How does a small protein get a grip on a surface where greasy side chains sit beside loops carrying both kinds of charge? This site on bacterial methionine–tRNA ligase posed that problem for a 90-residue helical minibinder. Covering nonpolar surface generally pays, but any polar group covered along with it loses water and needs a new partner. All structures and binding effects described here were computed, not measured.

The target sequence: MADPISYDDFAKIELRVAKVLEARPHPNADKLLLLQVDVGDETKQIVAGIRPHYQPEELVGKLIVVVNNLAPAMLRGEASNGMLLAASSGDKVILLSPSDPDCAPGSRVK

The starting binder: PSLEELLKLVEKALENLRQEFAKRNDFITAQIIYDMADPPKTLEVAHIGLRDAREYLKSIKNKELKKKIDEAIAIIDEAIAKAEEQMASQ

Backbone model:
Amino acid sequence: MADPISYDDFAKIELRVAKVLEARPHPNADKLLLLQVDVGDETKQIVAGIRPHYQPEELVGKLIVVVNNLAPAMLRGEASNGMLLAASSGDKVILLSPSDPDCAPGSRVK
Amino acid sequence: PSLEELLKLVEKALENLRQEFAKRNDFITAQIIYDMADPPKTLEVAHIGLRDAREYLKSIKNKELKKKIDEAIAIIDEAIAKAEEQMASQ
Repeated sequence: MADPISYDDFAKIELRVAKVLEARPHPNADKLLLLQVDVGDETKQIVAGIRPHYQPEELVGKLIVVVNNLAPAMLRGEASNGMLLAASSGDKVILLSPSDPDCAPGSRVK
Repeated sequence: PSLEELLKLVEKALENLRQEFAKRNDFITAQIIYDMADPPKTLEVAHIGLRDAREYLKSIKNKELKKKIDEAIAIIDEAIAKAEEQMASQ
């Protein structure tokens, strides 16, 4: 069980709704997808290990929740500038999405 | 050891670290390490991936896991050296 955190610790994380504009296989990694996501004020790339669970074509247009202020990482030559959120439920990896599809890309999650 | 043997050692070291971070509820770090562990298909991909993994692990600030992180970096450094040796001989 994780220890409690303060509101100040939670507030350091910038969560946003993002729209997947493009999804394609990582050229150098079988388990990774390259996602171009609209976070409201910019488009940026996220590298995500969800390829075994999602085909690229089913992701385009999907609203997801991202950590927008994660330090960048290089993954097999591709930059990742955030991390999407997903629930692990048994063997499934399930993307989180707003319940209302009219949610604007870039909307803050608090 | 051969590059193939070193890559298997890297894979094992990364999986051990992934488990340590997941156990401590650092799921972001655990996920990034998981994403780095995909087997490379070519010498060039192995080289890129090893260098990216090394830089990421060097950026981690975790006092408790520092020894395991440093051990993984050492194996990665050896794998990089072997990969560069093989690339130079092509």

At the start, the binder's second helix lay against the target's Leu32, Leu70, Leu75 and Met83. The loop after it ran past target residues Ala29 to Lys31, and the third helix reached Asn28, Met74, Arg76 and Gly77. Each step made a change to the best design so far, the incumbent, and was judged against it.

The first step, K12E, reversed a charge in the binder's first helix, where Lys12 had no lasting contact with the target. Predicted binding was essentially unchanged, and the starting design stayed. Glu12 found no partner either, so the position was probably too remote for its charge to matter.

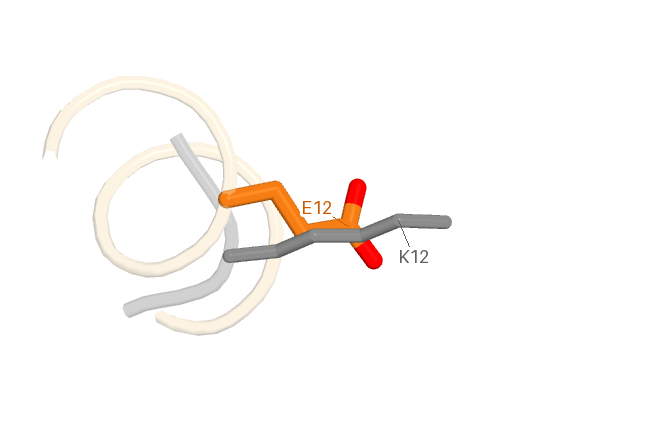
K12E, with the old side chain in gray and the new in orange; target residues, blue in other close-ups, are too distant to be drawn. These views use one predicted model apiece and draw its polar contacts as dashes; some don't hold up in repeat predictions, and the text doesn't count them.

Next came D38R, in the binder's loop. Asp38 had rested against the target's Ala29, Asp30 and Lys31, hydrogen bonding to the backbone of the latter two despite Asp30's like charge, and it also shared a backbone hydrogen bond with Arg76. The change was predicted to be severely damaging. The variant could not be placed reliably on the target. Arginine might seem a natural partner for Asp30, but it cannot accept hydrogen bonds from backbone NH groups as a carboxylate can, which likely mattered more.

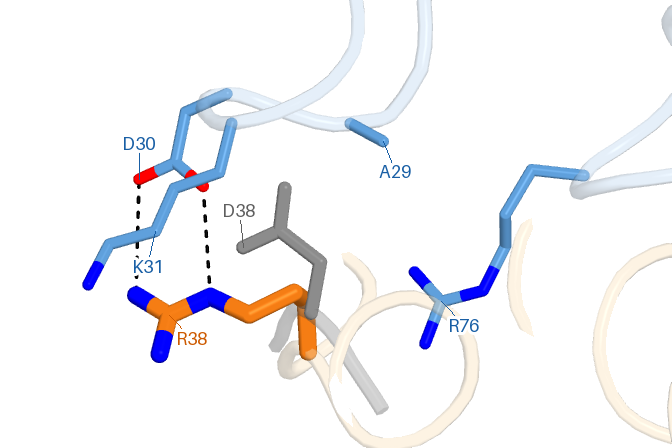
D38R beside the target's Ala29, Asp30, Lys31 and Arg76.

I48E put an acid in the third helix, where Ile48 had leaned on the target's Arg76. The modelled interaction got much weaker. Glu48 touched Arg76 and Gly77 but formed no salt bridge. Arginine has a hydrocarbon stem as well as a charged tip, and a nonpolar neighbor may have suited it better than a partly buried, unpaired carboxylate.

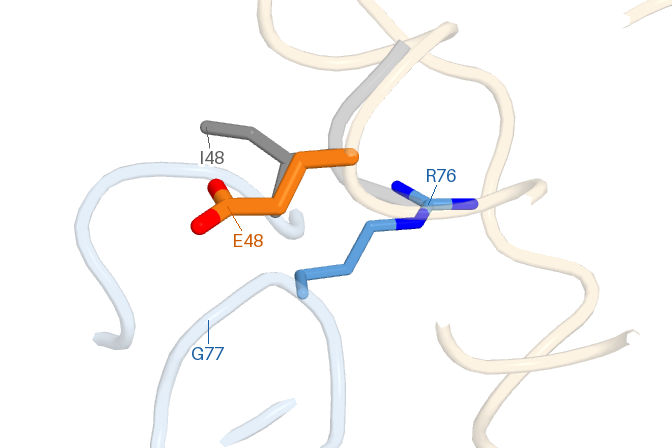
I48E with Arg76 and Gly77 of the target.

In the same helix, V45I added a carbon to Val45, which sat against the target's Asn28. By the score, the two designs were about level, so valine stayed. Ile45 met the same residue, suggesting that there was room for the extra bulk but little to gain from it.

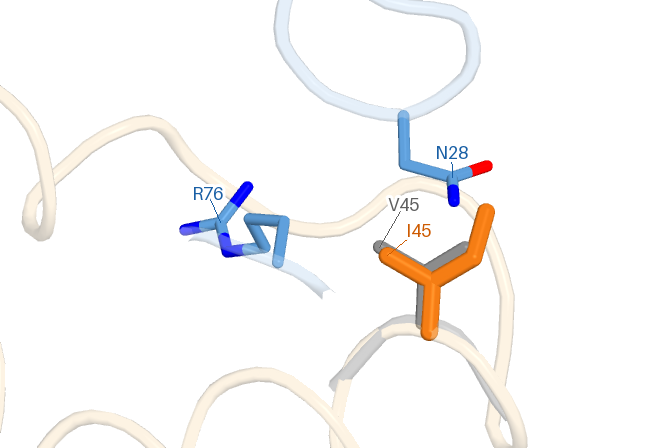
V45I near the target's Asn28 and Arg76.

M36W altered the end of the second helix, where Met36 contacted the target's Leu75 and made a backbone hydrogen bond to Arg76. This was expected to hurt badly, and no dependable bound arrangement emerged. The rigid indole plausibly could not fit where a slim, flexible methionine had lain.

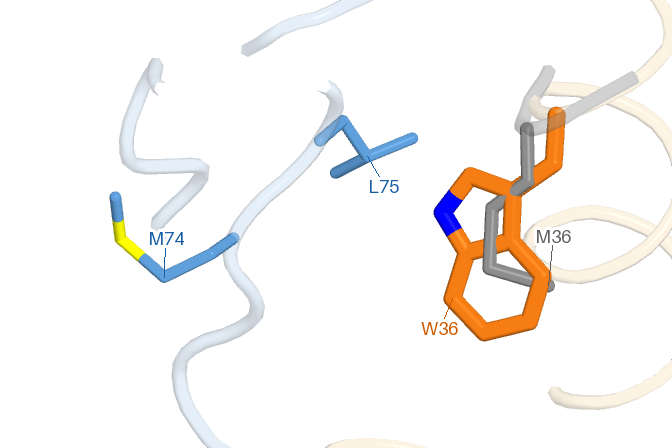
M36W alongside the target's Met74 and Leu75.

D38E lengthened the binder's Asp38, the acid bonded to the backbone of the target's Asp30 and Lys31, by one methylene. Predicted binding was greatly improved, and this variant became the incumbent. Glu38 had the same partners as aspartate, including the nearby like charge, so the contacts alone did not explain the gain. Perhaps the longer reach let the carboxylate meet the backbone with less strain.

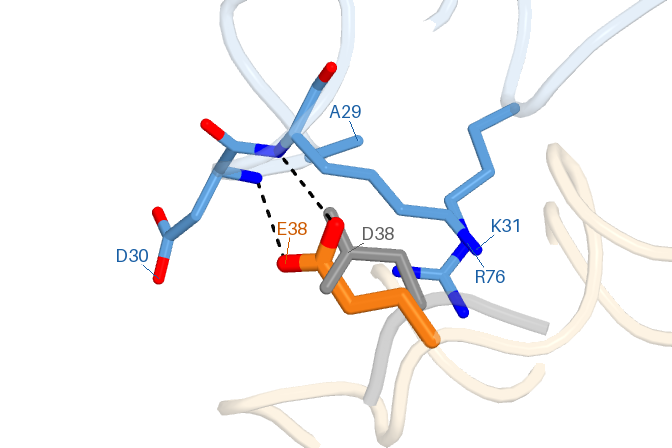
D38E among target residues Ala29, Asp30, Lys31 and Arg76.

With Glu38 in place, D35M replaced an acid in the second helix that now touched only the target's Leu32. The modelled interaction got stronger, and the change was carried forward. Met35 kept Leu32 and also reached Ala48, Gly49 and Leu75. A flexible nonpolar chain probably suited this greasy patch, where a carboxylate would shed water for little return.

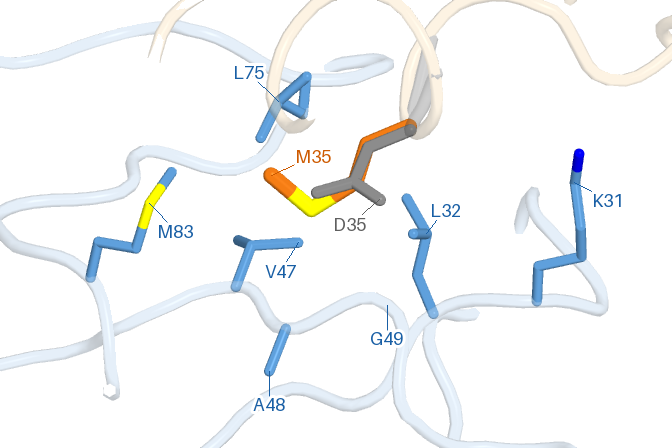
D35M with target residues including Leu32, Ala48, Gly49 and Leu75.

E11F placed an aromatic ring in the first helix, at a glutamate with no persistent target contact. It was predicted to be tolerated, without advantage, and was not kept. Phe11 only grazed the target's Arg76. The binder's Tyr34 and Ala37 gained backbone hydrogen bonds to the target's Lys31, apparently to little effect.

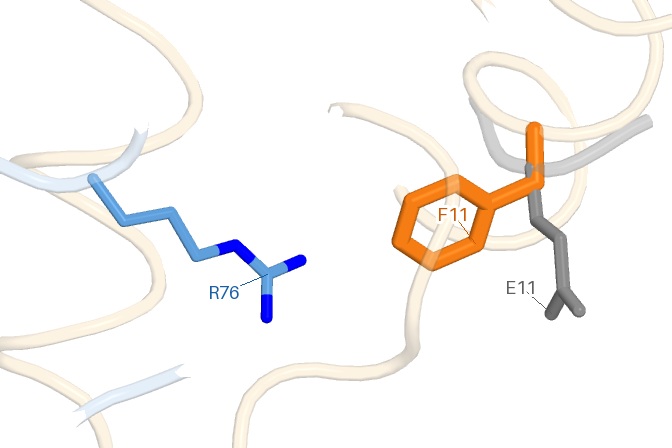
E11F and the target's Arg76.

A37W enlarged a binder loop residue, Ala37, that had just brushed the target's Arg76. Predicted binding stayed about the same, and the incumbent held. Trp37 and the binder's Tyr34 both formed backbone hydrogen bonds to the target's Lys31, while Met36 lost its bond to Arg76. Backbone bonds do not use the indole, which may have had little to contribute.

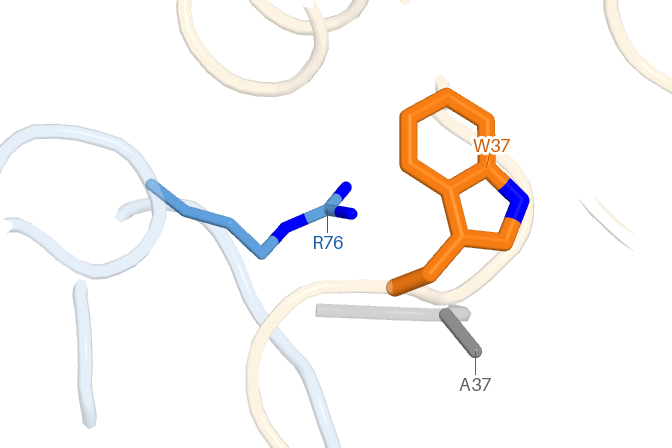
A37W shown with Arg76 of the target.

E38D shortened Glu38, which held the backbone of the target's Asp30 and Lys31, this time in a binder carrying Met35. The result was inferior by the score. Asp38 again had the same partners as glutamate, so the preference for the longer acid held in both backgrounds and presumably reflected finer geometry.

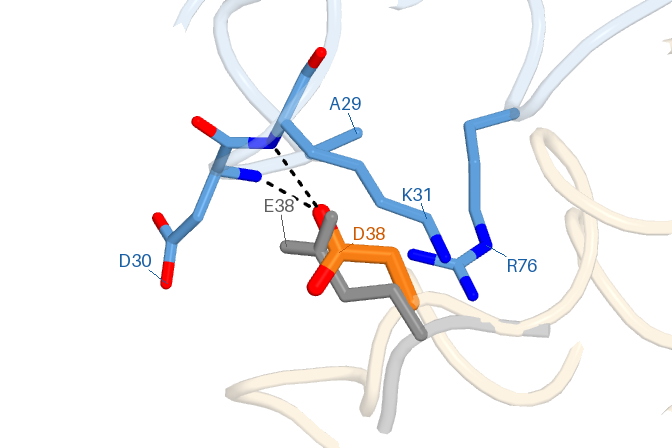
E38D next to the target's Ala29, Asp30, Lys31 and Arg76.

M35F put a ring where the binder's Met35 nestled among the target's Leu32, Ala48, Gly49 and Leu75. Predicted binding was reduced. Phe35 reached the same residues, and the binder's Tyr56 picked up the target's Ala73, but Tyr34 came away from Lys31 and Met36 lost its backbone bond to Arg76. The stiffer, wider side chain may have nudged the helix out of position.

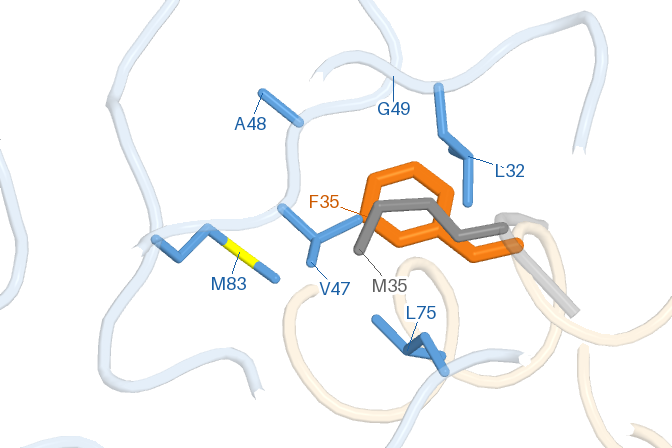
M35F with the target's Leu32, Val47, Ala48, Gly49, Leu75 and Met83.

P40D introduced an acid at the binder's Pro40, a loop residue in glancing contact with the target's Arg76. The change was expected to hurt and was set aside. That was despite a new salt bridge from Asp40 to Arg76 and a backbone bond from Ala37 to the target's Lys31. Proline restricts the backbone, and its help in shaping the loop was possibly worth more than an ion pair.

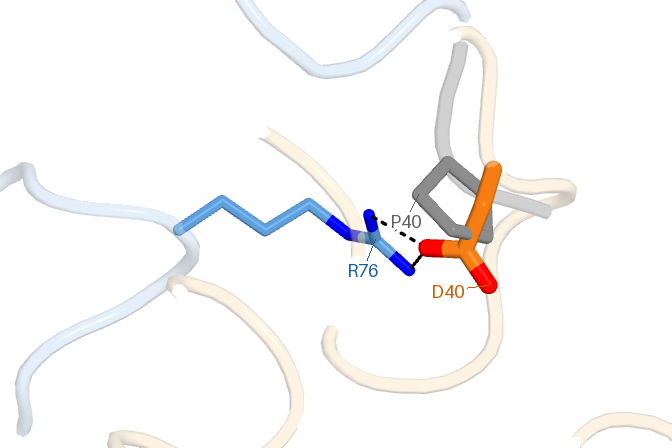
P40D beside the target's Arg76.

E38Y exchanged the carboxylate bonded to the backbone of the target's Asp30 and Lys31 for a phenol. The modelled interaction became far weaker. Tyr38 still lay against that loop and kept the backbone bond to Arg76, which it now pressed against too, but the hydrogen bonds to Asp30 and Lys31 were gone. Together with the arginine result, this pointed to a need for a carboxylate here.

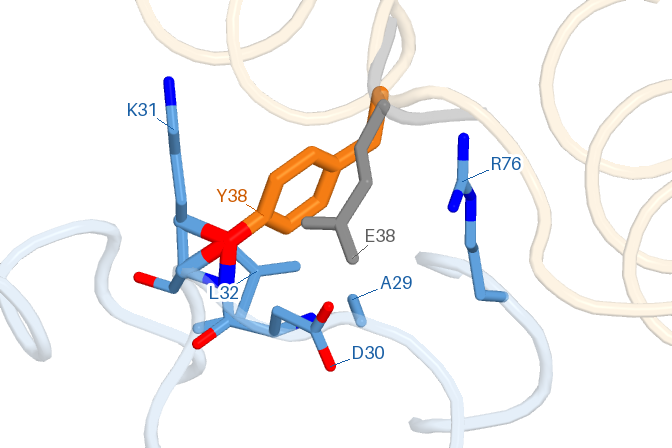
E38Y amid the target's Ala29, Asp30, Lys31, Leu32 and Arg76.

P39D changed the binder's Pro39, another loop residue that only skimmed the target's Arg76. This was predicted to be damaging, so proline stayed. Asp39 made the same faint contact, leaving no explanation at the interface. A floppier loop was one possibility, and repulsion from the neighboring Glu38 another.

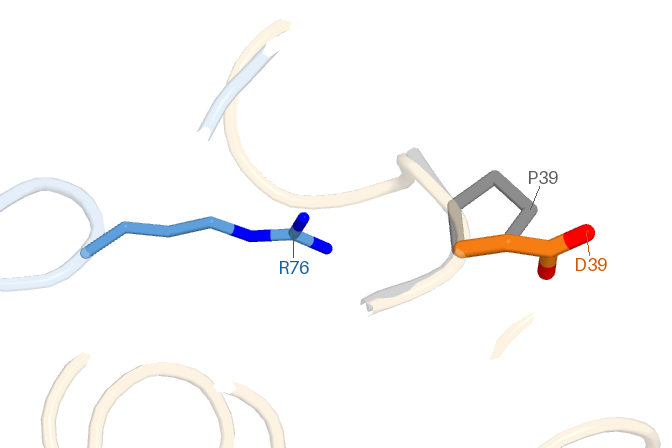
P39D near Arg76 of the target.

A37I gave a branched side chain to the binder's Ala37, which had scarcely met the target's Arg76. The variant was superior by the score and became the incumbent. Ile37 and Tyr34 made backbone hydrogen bonds to the target's Lys31, and Met36 gave up its bond to Arg76. Tryptophan had produced the same exchange with no predicted benefit, so those bonds could not be the whole reason. Isoleucine branches close to the backbone and may have steadied the loop in a useful shape.

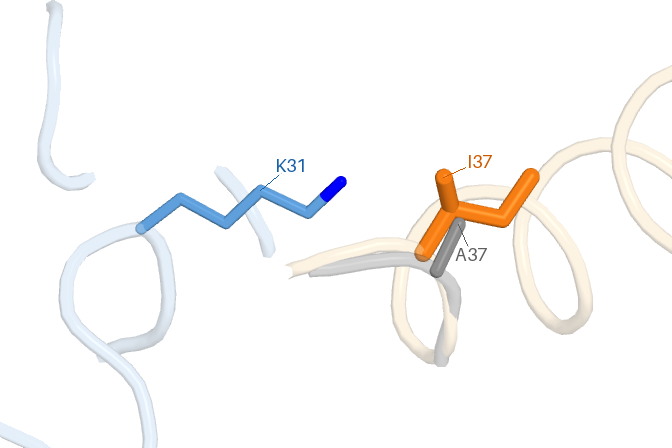
A37I with the target's Lys31.

N25W changed the loop before the second helix, where Asn25 touched the target's Ala2. The modelled interaction was about as strong as before, and asparagine remained. Trp25 covered the target's Met1 as well as Ala2, but chain ends are often mobile, and extra contact there probably counted for little.

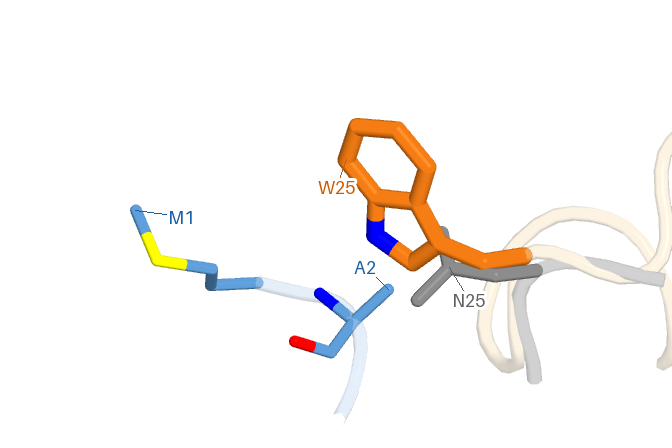
N25W beside the target's Met1 and Ala2.

The best design of the series combined D35M, A37I and D38E, and its predicted binding was much improved over the start.

Its sequence: PSLEELLKLVEKALENLRQEFAKRNDFITAQIIYMMIEPPKTLEVAHIGLRDAREYLKSIKNKELKKKIDEAIAIIDEAIAKAEEQMASQ

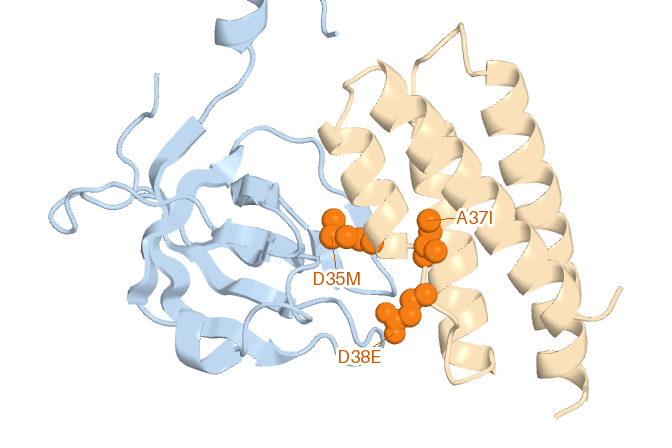
The whole final complex, with the target in pale blue, the binder in pale orange and the side chains that differ from the start as orange spheres.

Above all, the predictions favored a carboxylate at binder position 38, glutamate over aspartate, to hydrogen bond with the backbone of the target's Asp30 and Lys31. They also favored flexible, nonpolar methionines at 35 and 36, against the target's patch around Leu32 and Leu75, and a nonpolar isoleucine at 48 against Arg76. The binder's loop did best with branched isoleucine at 37 and prolines at 39 and 40. The rest of the modelled interface included contacts that were never varied: the binder's Ile28, Gln31 and Ile32 on the target's Met83, Lys41 paired with Asp30, and Asp52 bonded to the backbone of Arg76 and Gly77.

The changes tried at binder positions 11, 12, 25 and 45 made little computed difference. What the predictions argued against was arginine or tyrosine at 38, aromatic bulk at 35 or 36, and acids at 39, 40 or 48, however inviting the positive charge of the target's Arg76 looked.